# Editing a minibinder against an ArsR-type helix-turn-helix protein

The starting design is a helical minibinder of 76 residues, modelled with its second helix lying against the target, an HTH arsR-type domain-containing protein. All structures and outcomes here come from computation, and none was measured in an experiment.

Target sequence: MPANALDMTFKALADPTRRAILARLALGETSVQELAKPFAMSLPAVSQHLKVLETAGLVTRGRAAQWRPCRLEPKALKEATEWLDQYRQFWEQSFGKLDLYLKDIQAKETDT

Starting design: SNAAAEAKLAAGVNKTLAKAEKGVESEDEEKELYDMGEDYFYEYMDKVGDDEEAKKEAMEKKKEFVKKLKEILAKQ

Co-folded model of the target and the binder:
């Protein structure tokens, strides 16, 4: 992964409005006008947030299509998630112990 | 009134289409033309506020703008 791609992803995610936009796009593609309604923001302001997200590779827009919906682009999020996963061991050790304990409890209840 | 906003929108759309008629060399330039034209529509919709009929008409005009731009670029 290029050295600055992860930085661009995290910079784009470091804004609560942009995170909310991504959450909405995770439910399906939509227009800029529909996207703007719940945010009480002007359409130019939403458009500017979308340009930041698109530059970071988190959103795509149709270029040659008659209709240009906004869509979540999952690749950059997947890569950011994979980077975060290298730290999962710090709580997964505790989670793994709990999981083994819960499975042990469930097995005793089923066999009894 | 909406008349000034309508004039600015029409001028911006015409400017965008004229730029497209001169030709483009890359997908990035195409994207910029779509963004440029659409931003004029977003400004118009913001200025007309709660006038839902003006917004609906503008959305139909925006669809026609995108269709026309695509046709111009396809002839390149």
């Amino acid at each position: 992964m290029p050295a600055n791609a992860l930085d661009m992803t995290f910079k784009a995610l470091a804004d609560p409005t942009r995170r909310a936009i991504l959450a909405r796009l995770a439910l399906g593609e939509t227009s800029v006008q529909e996207l703007a309604k719940p945010f009480a923001m002007s359409l130019p302001a939403v458009s500017q947030h979308l340009k930041v997200l698109e530059t970071a590779g988190l959103v795509t827009r149709g270029r040659a299509a008659q209709w240009r919906p906004c869509r979540l682009e999952p690749k950059a999020l997947k890569e950011a998630t994979e980077w975060l996963d290298q730290y999962r061991q710090f709580w997964e050790q505790s989670f793994g112990k709990l999981d083994l304990y819960l499975k042990d409890i469930q097995a005793k209840e089923t066999d009894t | 009134s909406n008349a000034a906003a309508e004039a600015k929108l029409a001028a911006g759309v015409n400017k965008t289409l004229a730029k497209a008629e001169k030709g483009v060399e890359s997908e990035d330039e195409e994207k910029e033309l779509y963004d440029m034209g659409e931003d004029y529509f977003y400004e118009y919709m913001d200025k007309v506020g709660d006038d839902e009929e003006a917004k609906k008409e503008a959305m139909e005009k925006k669809k026609e703008f995108v269709k026309k731009l695509k046709e111009i670029l396809a002839k390149q």

Target residues are always marked as such, and all others belong to the binder. Along helix 2, Lys31 forms a salt bridge with target Glu54, while Asp35, Glu38 and Asp39 face a basic patch made of target Lys51, Arg61 and Arg68. Tyr34 rests on target Arg68, Tyr42 on target Val32, Leu43 and Ser47, and Asp46 on target Ser42 and Pro44. From helix 3, Val66 touches target Ala65.

Each trial edits the best design so far, called the working design, and is compared with it.

## Trial 1: Glu38Leu + Tyr42His + Lys70Glu

Q: Glu38 pairs with target Arg61 and Arg68, Tyr42 lies against target Val32, Leu43 and Ser47, and Lys70 has no lasting contact. Is the target predicted to be bound less tightly after these edits?

A: Yes, less tightly. The variant cannot be placed reliably. Losing the salt bridges and shrinking the ring are plausible causes, but no edit is isolated.

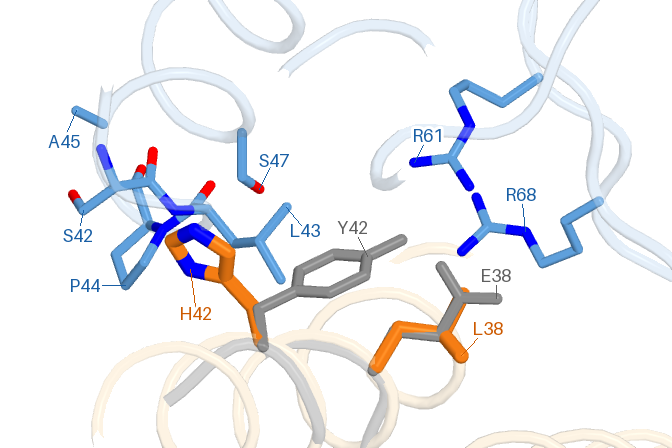
Tyr42His and Glu38Leu overlaid on the earlier pose near target Leu43, Ser47, Arg61 and Arg68, with old side chains gray, new ones orange and target residues blue. Here and below, any dashes link polar atoms that lie close in one sampled model; the text counts only contacts that most of the models share.

## Trial 2: Lys70Met

Q: Lys70, on helix 3, has no regular partner. True or false: the Lys70Met variant is predicted to bind less tightly than the working design.

A: True. Its position on the target becomes uncertain, which the lysine's contacts do not explain.

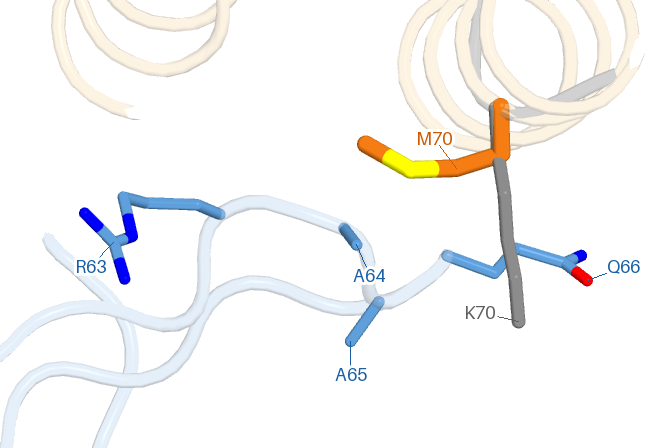
Lys70Met overlaid on the earlier pose, beside target Arg63 through Gln66.

## Trial 3: Asp35Asn

Q: Asp35 pairs with target Arg68 but sits near the negative charge of target Glu54. Does Asp35Asn represent an improvement in predicted binding?

A: Yes, and this becomes the working design. Asn35 hydrogen-bonds to both target residues, and Val66 gains contact with target Arg68. The neutral amide probably relieves repulsion while keeping a polar link.

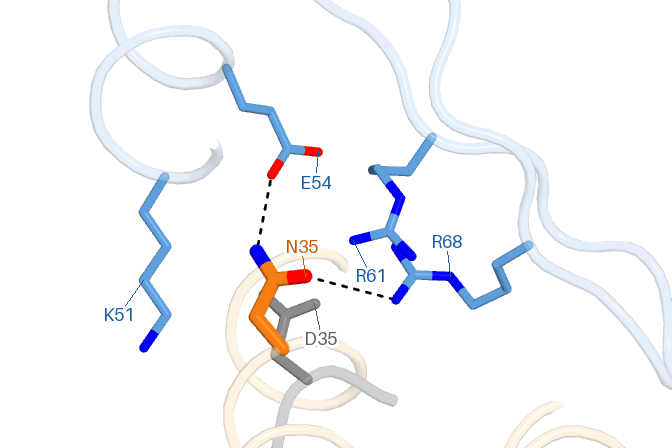
Asp35Asn among target Lys51, Glu54, Arg61 and Arg68.

## Trial 4: Glu43Arg

Q: Glu43, on helix 2, just grazes target Pro44. Rank Glu43Arg against the working design: which is expected to bind more strongly?

A: The working design, by a wide margin. No dependable binding arrangement emerges. Reversing the charge may make helix 2 a poorer match for the basic target surface.

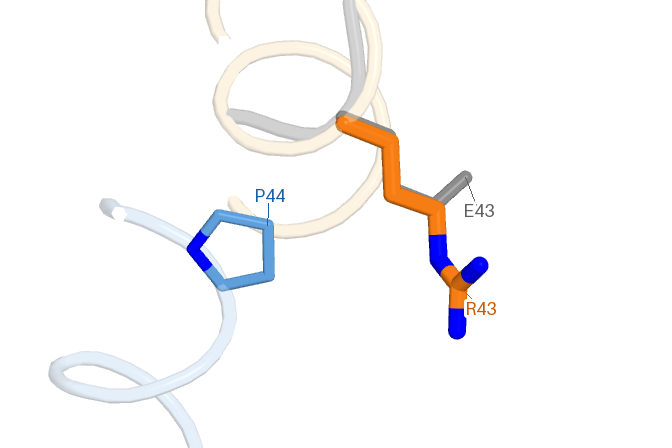
Glu43Arg overlaid on the earlier pose, beside target Pro44.

## Trial 5: Lys62Leu

Q: Lys62, on helix 3, brushes target Gln33. Does Lys62Leu hurt predicted binding?

A: Yes, it hurts. Leu62 makes no lasting contact, and Tyr34 leaves target Arg63. These small shifts offer no clear explanation.

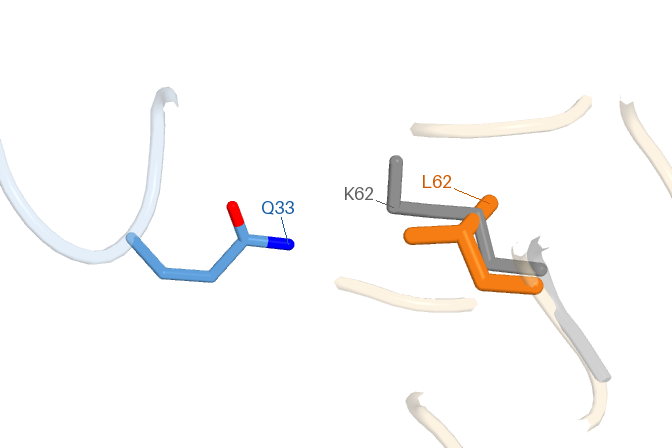
Lys62Leu beside target Gln33.

## Trial 6: Met59Asn

Q: Met59, on helix 3, rests against target Gln33. Is the target expected to be held less tightly after Met59Asn?

A: Yes, less tightly. Asn59 hydrogen-bonds to target Trp67, which Phe41 and Tyr42 now also touch, and Tyr42 bonds to target Arg61. However, Glu27 loses its salt bridge with target Arg63, and Tyr34 leaves target Arg63 and Arg68. The losses seem to outweigh the gains.

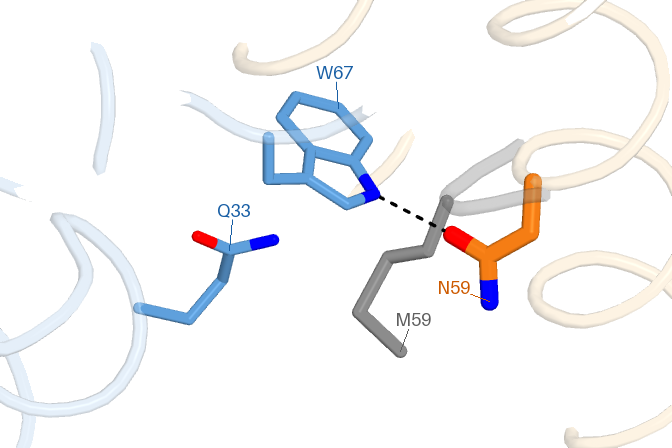
Met59Asn with target Gln33 and Trp67.

## Trial 7: Met59Asn + Lys70Arg + Leu73Ile

Q: On helix 3, Met59 meets target Gln33, Lys70 now grazes target Arg63, and Leu73 has no regular partner. True or false: this variant is predicted to bind less tightly than the working design.

A: True. Asn59 again bonds to target Trp67, Arg70 only skims target Arg63, and Ile73 finds no partner. Tyr34, Tyr42 and Met45 lose contact with target Arg63, Pro44 and Leu43, respectively. As in trial 6, rearranging toward target Trp67 may be a poor trade.

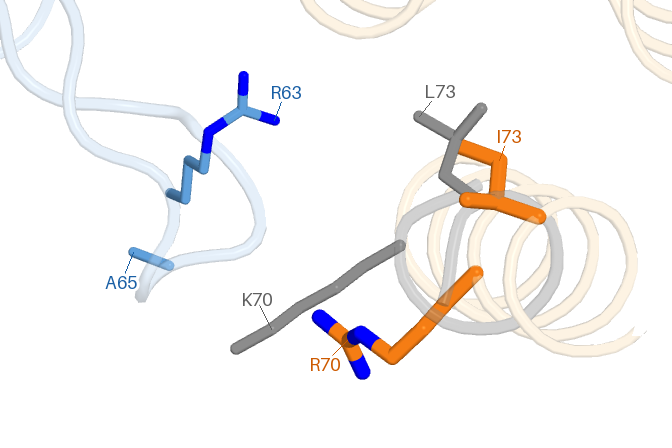
Lys70Arg and Leu73Ile with target Arg63 and Ala65.

## Trial 8: Glu30Lys + Glu38Ala + Asp39Ile

Q: On helix 2, Glu30 pairs with target Arg63, Glu38 with target Arg61 and Arg68, and Asp39 with target Lys51 and Ser47. Does this variant improve modelled binding?

A: No, it is a large regression, with no reliable placement. Removing three acids that face basic residues is the likely cause, though their shares cannot be separated.

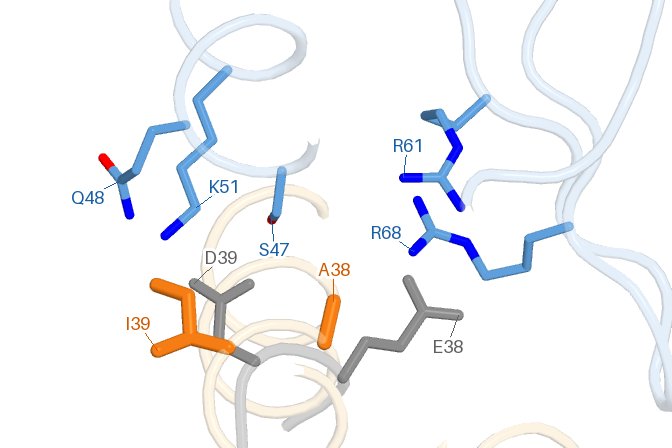
Glu38Ala and Asp39Ile overlaid on the earlier pose, near target Ser47, Lys51, Arg61 and Arg68.

## Trial 9: Asp39Glu + Val66Phe + Lys67Ile

Q: Asp39 bonds to target Ser47 and Lys51, Val66 touches target Arg68, and neighbouring Lys67 has no stable contact. Which ranks as the stronger predicted binder, this variant or the working design?

A: The working design, by far. How the variant sits is unresolved. The longer acid or the bulky ring could disturb the fit, but neither is tested alone.

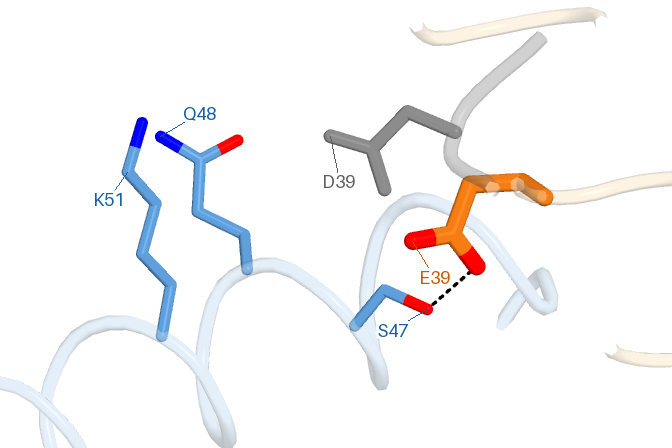
Asp39Glu with target Ser47, Gln48 and Lys51.

## Trial 10: Val66Tyr

Q: Val66 leans on target Arg68. Does Val66Tyr hurt computed binding?

A: Yes, severely. The model finds no convincing way to seat the binder. A large ring may be hard to fit against the target loop where the compact valine sits.

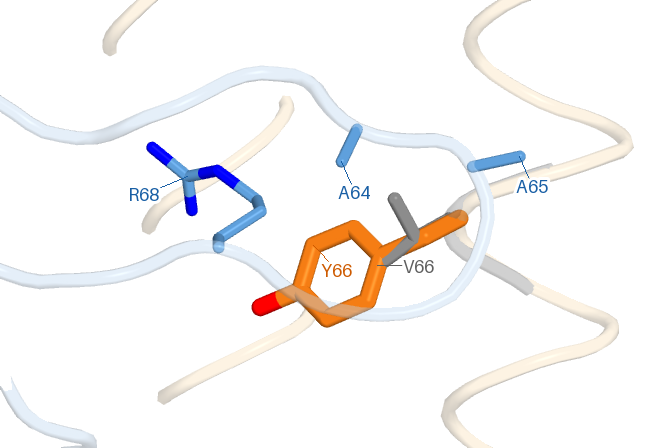
Val66Tyr overlaid on the earlier pose, near target Ala64, Ala65 and Arg68.

## Trial 11: Asn35Glu

Q: Asn35 hydrogen-bonds to target Glu54 and Arg68. Is the target predicted to be bound less tightly after Asn35Glu?

A: Yes, much less tightly, and the pose becomes unreliable. Glutamate adds both length and negative charge, perhaps bringing that charge too close to target Glu54.

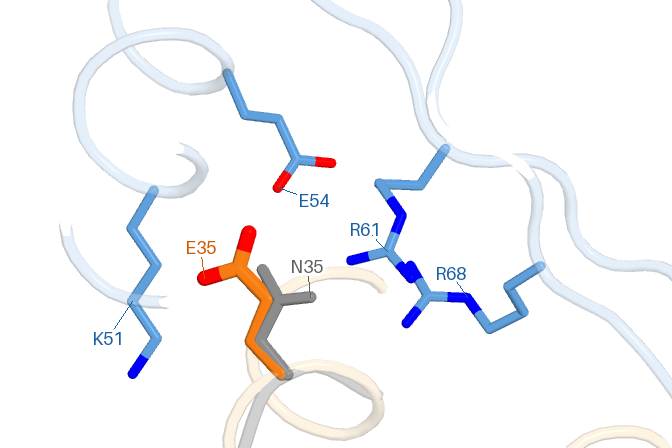
Asn35Glu overlaid on the earlier pose, among target Lys51, Glu54, Arg61 and Arg68.

## Trial 12: Glu38Asp + Met45Val + Val66Tyr

Q: Glu38 bridges target Arg61 and Arg68, Met45 on helix 2 touches target Leu43, and Val66 meets target Arg68. True or false: this variant is expected to bind less tightly than the working design.

A: True. Asp38 keeps both salt bridges, Val45 still touches target Leu43, and Tyr66 lies against target Gln66 and Arg68, so the ring can fit in this setting. Tyr42 gains a hydrogen bond to target Arg61, while Glu27 loses its pairing with target Arg63. The contacts point to no single cause.

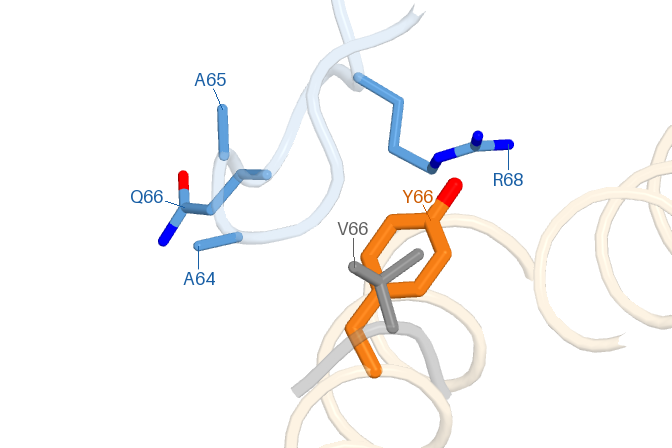
Val66Tyr with target Ala64, Ala65, Gln66 and Arg68.

## Trial 13: Met59Asn + Lys62Leu + Lys70Arg

Q: Met59 rests on target Gln33, Lys62 brushes the same residue, and Lys70 grazes target Arg63. Does this combination represent an improvement in predicted binding?

A: Yes, and all three edits enter the working design. Asn59 hydrogen-bonds to target Gln33, which Leu62 touches lightly. Arg70 lies against target Arg63 despite their like charges and hydrogen-bonds to the backbone of target Ala64. Tyr34, Asn35 and Val66 lose their contacts with target Arg63, Glu54 and Arg68, respectively.

The new bonds may secure helix 3 at two points. Each edit appears in an earlier losing variant, so the benefit seems to depend on the combination.

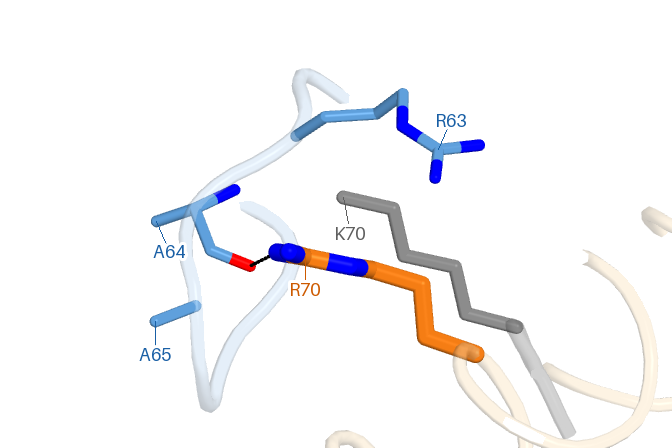
Lys70Arg beside target Arg63, Ala64 and Ala65.

## Trial 14: Thr16Val

Q: Thr16, on helix 1, makes no lasting target contact. Rank Thr16Val against the working design: which is predicted to bind more strongly?

A: Neither; they look equivalent, and the edit is not kept. Val16 also stays clear of the target, which probably explains the tie.

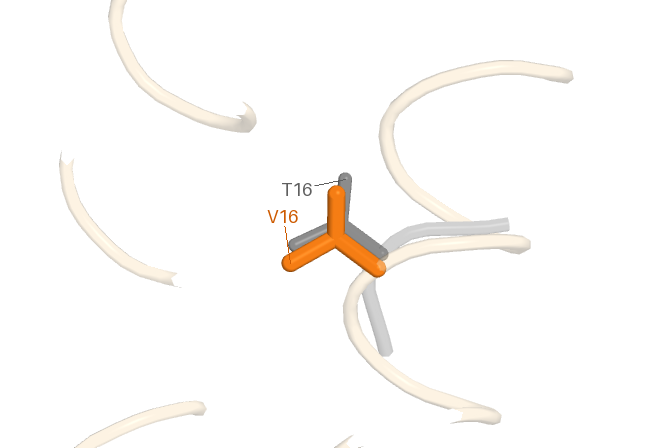
Thr16Val, with no target residue close enough to draw.

## Trial 15: Glu38Asp + Met45Gln + Lys63Met

Q: Glu38 pairs with target Arg61 and Arg68, Met45 touches target Leu43, and Lys63 on helix 3 meets target Gln66. Do these edits hurt modelled binding?

A: Yes, greatly, leaving no trustworthy pose. Since Asp38 keeps its salt bridges in trial 12, suspicion also falls on placing polar glutamine by target Leu43 and on losing Lys63.

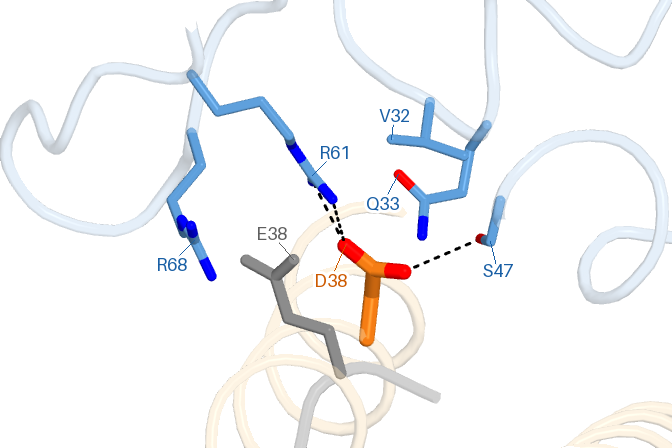
Glu38Asp with target Val32, Gln33, Ser47, Arg61 and Arg68.

## Trial 16: Asn59Arg

Q: Asn59 hydrogen-bonds to target Gln33. Is the target expected to be held less tightly after Asn59Arg?

A: Yes, less tightly. Arg59 touches target Gln33 without that bond. Contacts gained elsewhere, including one from Arg70 to the backbone of target Ala65, apparently do not compensate. The short amide may suit this spacing better.

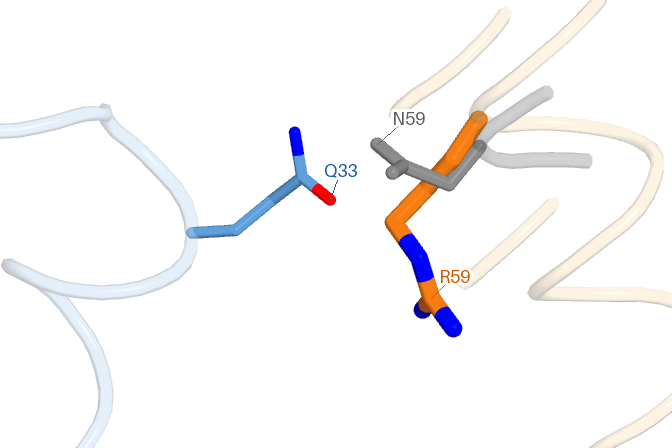
Asn59Arg beside target Gln33.

## Trial 17: Asp39Gln

Q: Asp39 hydrogen-bonds to target Ser47 and forms a salt bridge with target Lys51. True or false: the Asp39Gln variant is predicted to bind less tightly than the working design.

A: True. Gln39 keeps the hydrogen bond and touches target Pro44, but cannot form the salt bridge. Asn35 also switches its bond from target Arg68 to target Glu54. The missing charge is the likely cost.

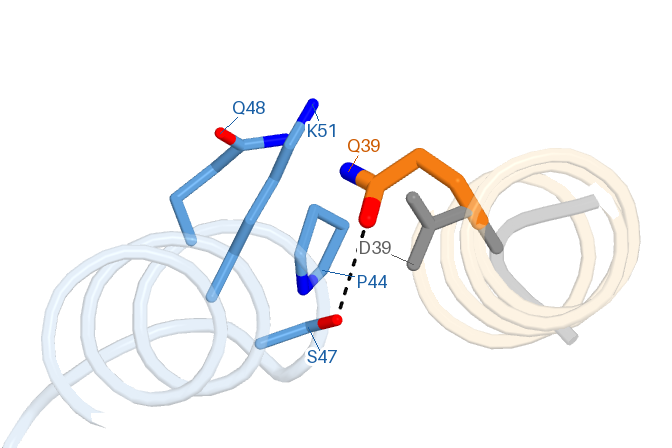
Asp39Gln with target Pro44, Ser47, Gln48 and Lys51.

## Trial 18: Asn35Asp

Q: Asn35 now rests on target Lys51 and hydrogen-bonds to target Arg68. Does Asn35Asp represent an improvement in computed binding?

A: Yes, and it is kept, reversing trial 3. Asp35 still touches target Lys51 and restores the salt bridge with target Arg68, though it again sits near target Glu54. Lys31 gains a salt bridge with that glutamate, and Tyr42 reaches target Gln33. With the amide's bond to target Glu54 already lost in trial 13, restoring the charge probably has less to sacrifice.

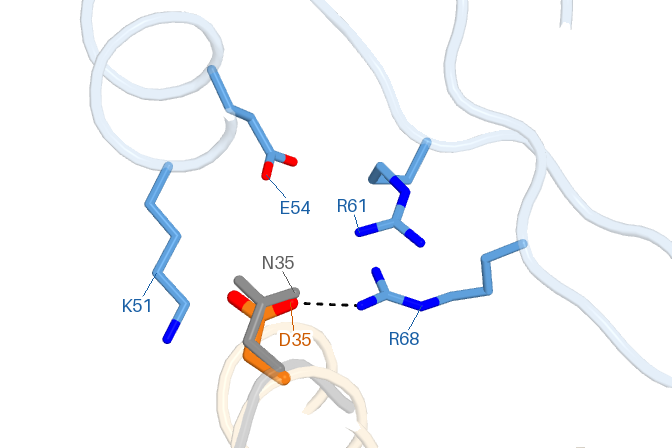
Asn35Asp among target Lys51, Glu54, Arg61 and Arg68.

## What the target wants from a binder

The best design overall comes from trial 18 and differs from the start by Met59Asn + Lys62Leu + Lys70Arg. It is predicted to bind far better than the start, and its interface is modelled with confidence.

Final design: SNAAAEAKLAAGVNKTLAKAEKGVESEDEEKELYDMGEDYFYEYMDKVGDDEEAKKEANEKLKEFVKKLREILAKQ

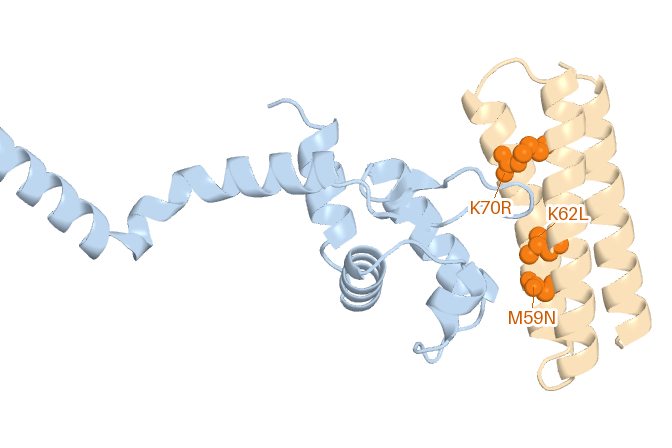
The final complex, with the target pale blue, the binder pale orange and side chains that differ from the start as orange spheres.

On helix 2, the predictions favor a row of acids: Asp35 for target Arg68, Glu38 for target Arg61 and Arg68, and Asp39 for target Lys51 and Ser47. Basic Lys31 complements target Glu54. Aromatic and nonpolar side chains flank these charges, with Tyr34 on target Arg68, Met45 on target Leu43, and Tyr42 across target Val32, Gln33, Leu43, Pro44 and Ser47.

On helix 3, they favor a short amide at 59 for target Gln33, leucine at 62, and arginine at 70 for the loop at target Arg63 and Ala64, taken together. Compact Val66 fits against target Gln66 and Trp67, while Lys63 and Lys67 also touch target Gln66.

The predictions argue against stripping or reversing the negative charges along helix 2, lengthening position 35 to glutamate, or putting a large ring at 66. Neutral asparagine at 35 is an exception that depends on its surroundings: it is favored before the helix 3 edits, and aspartate is favored after them.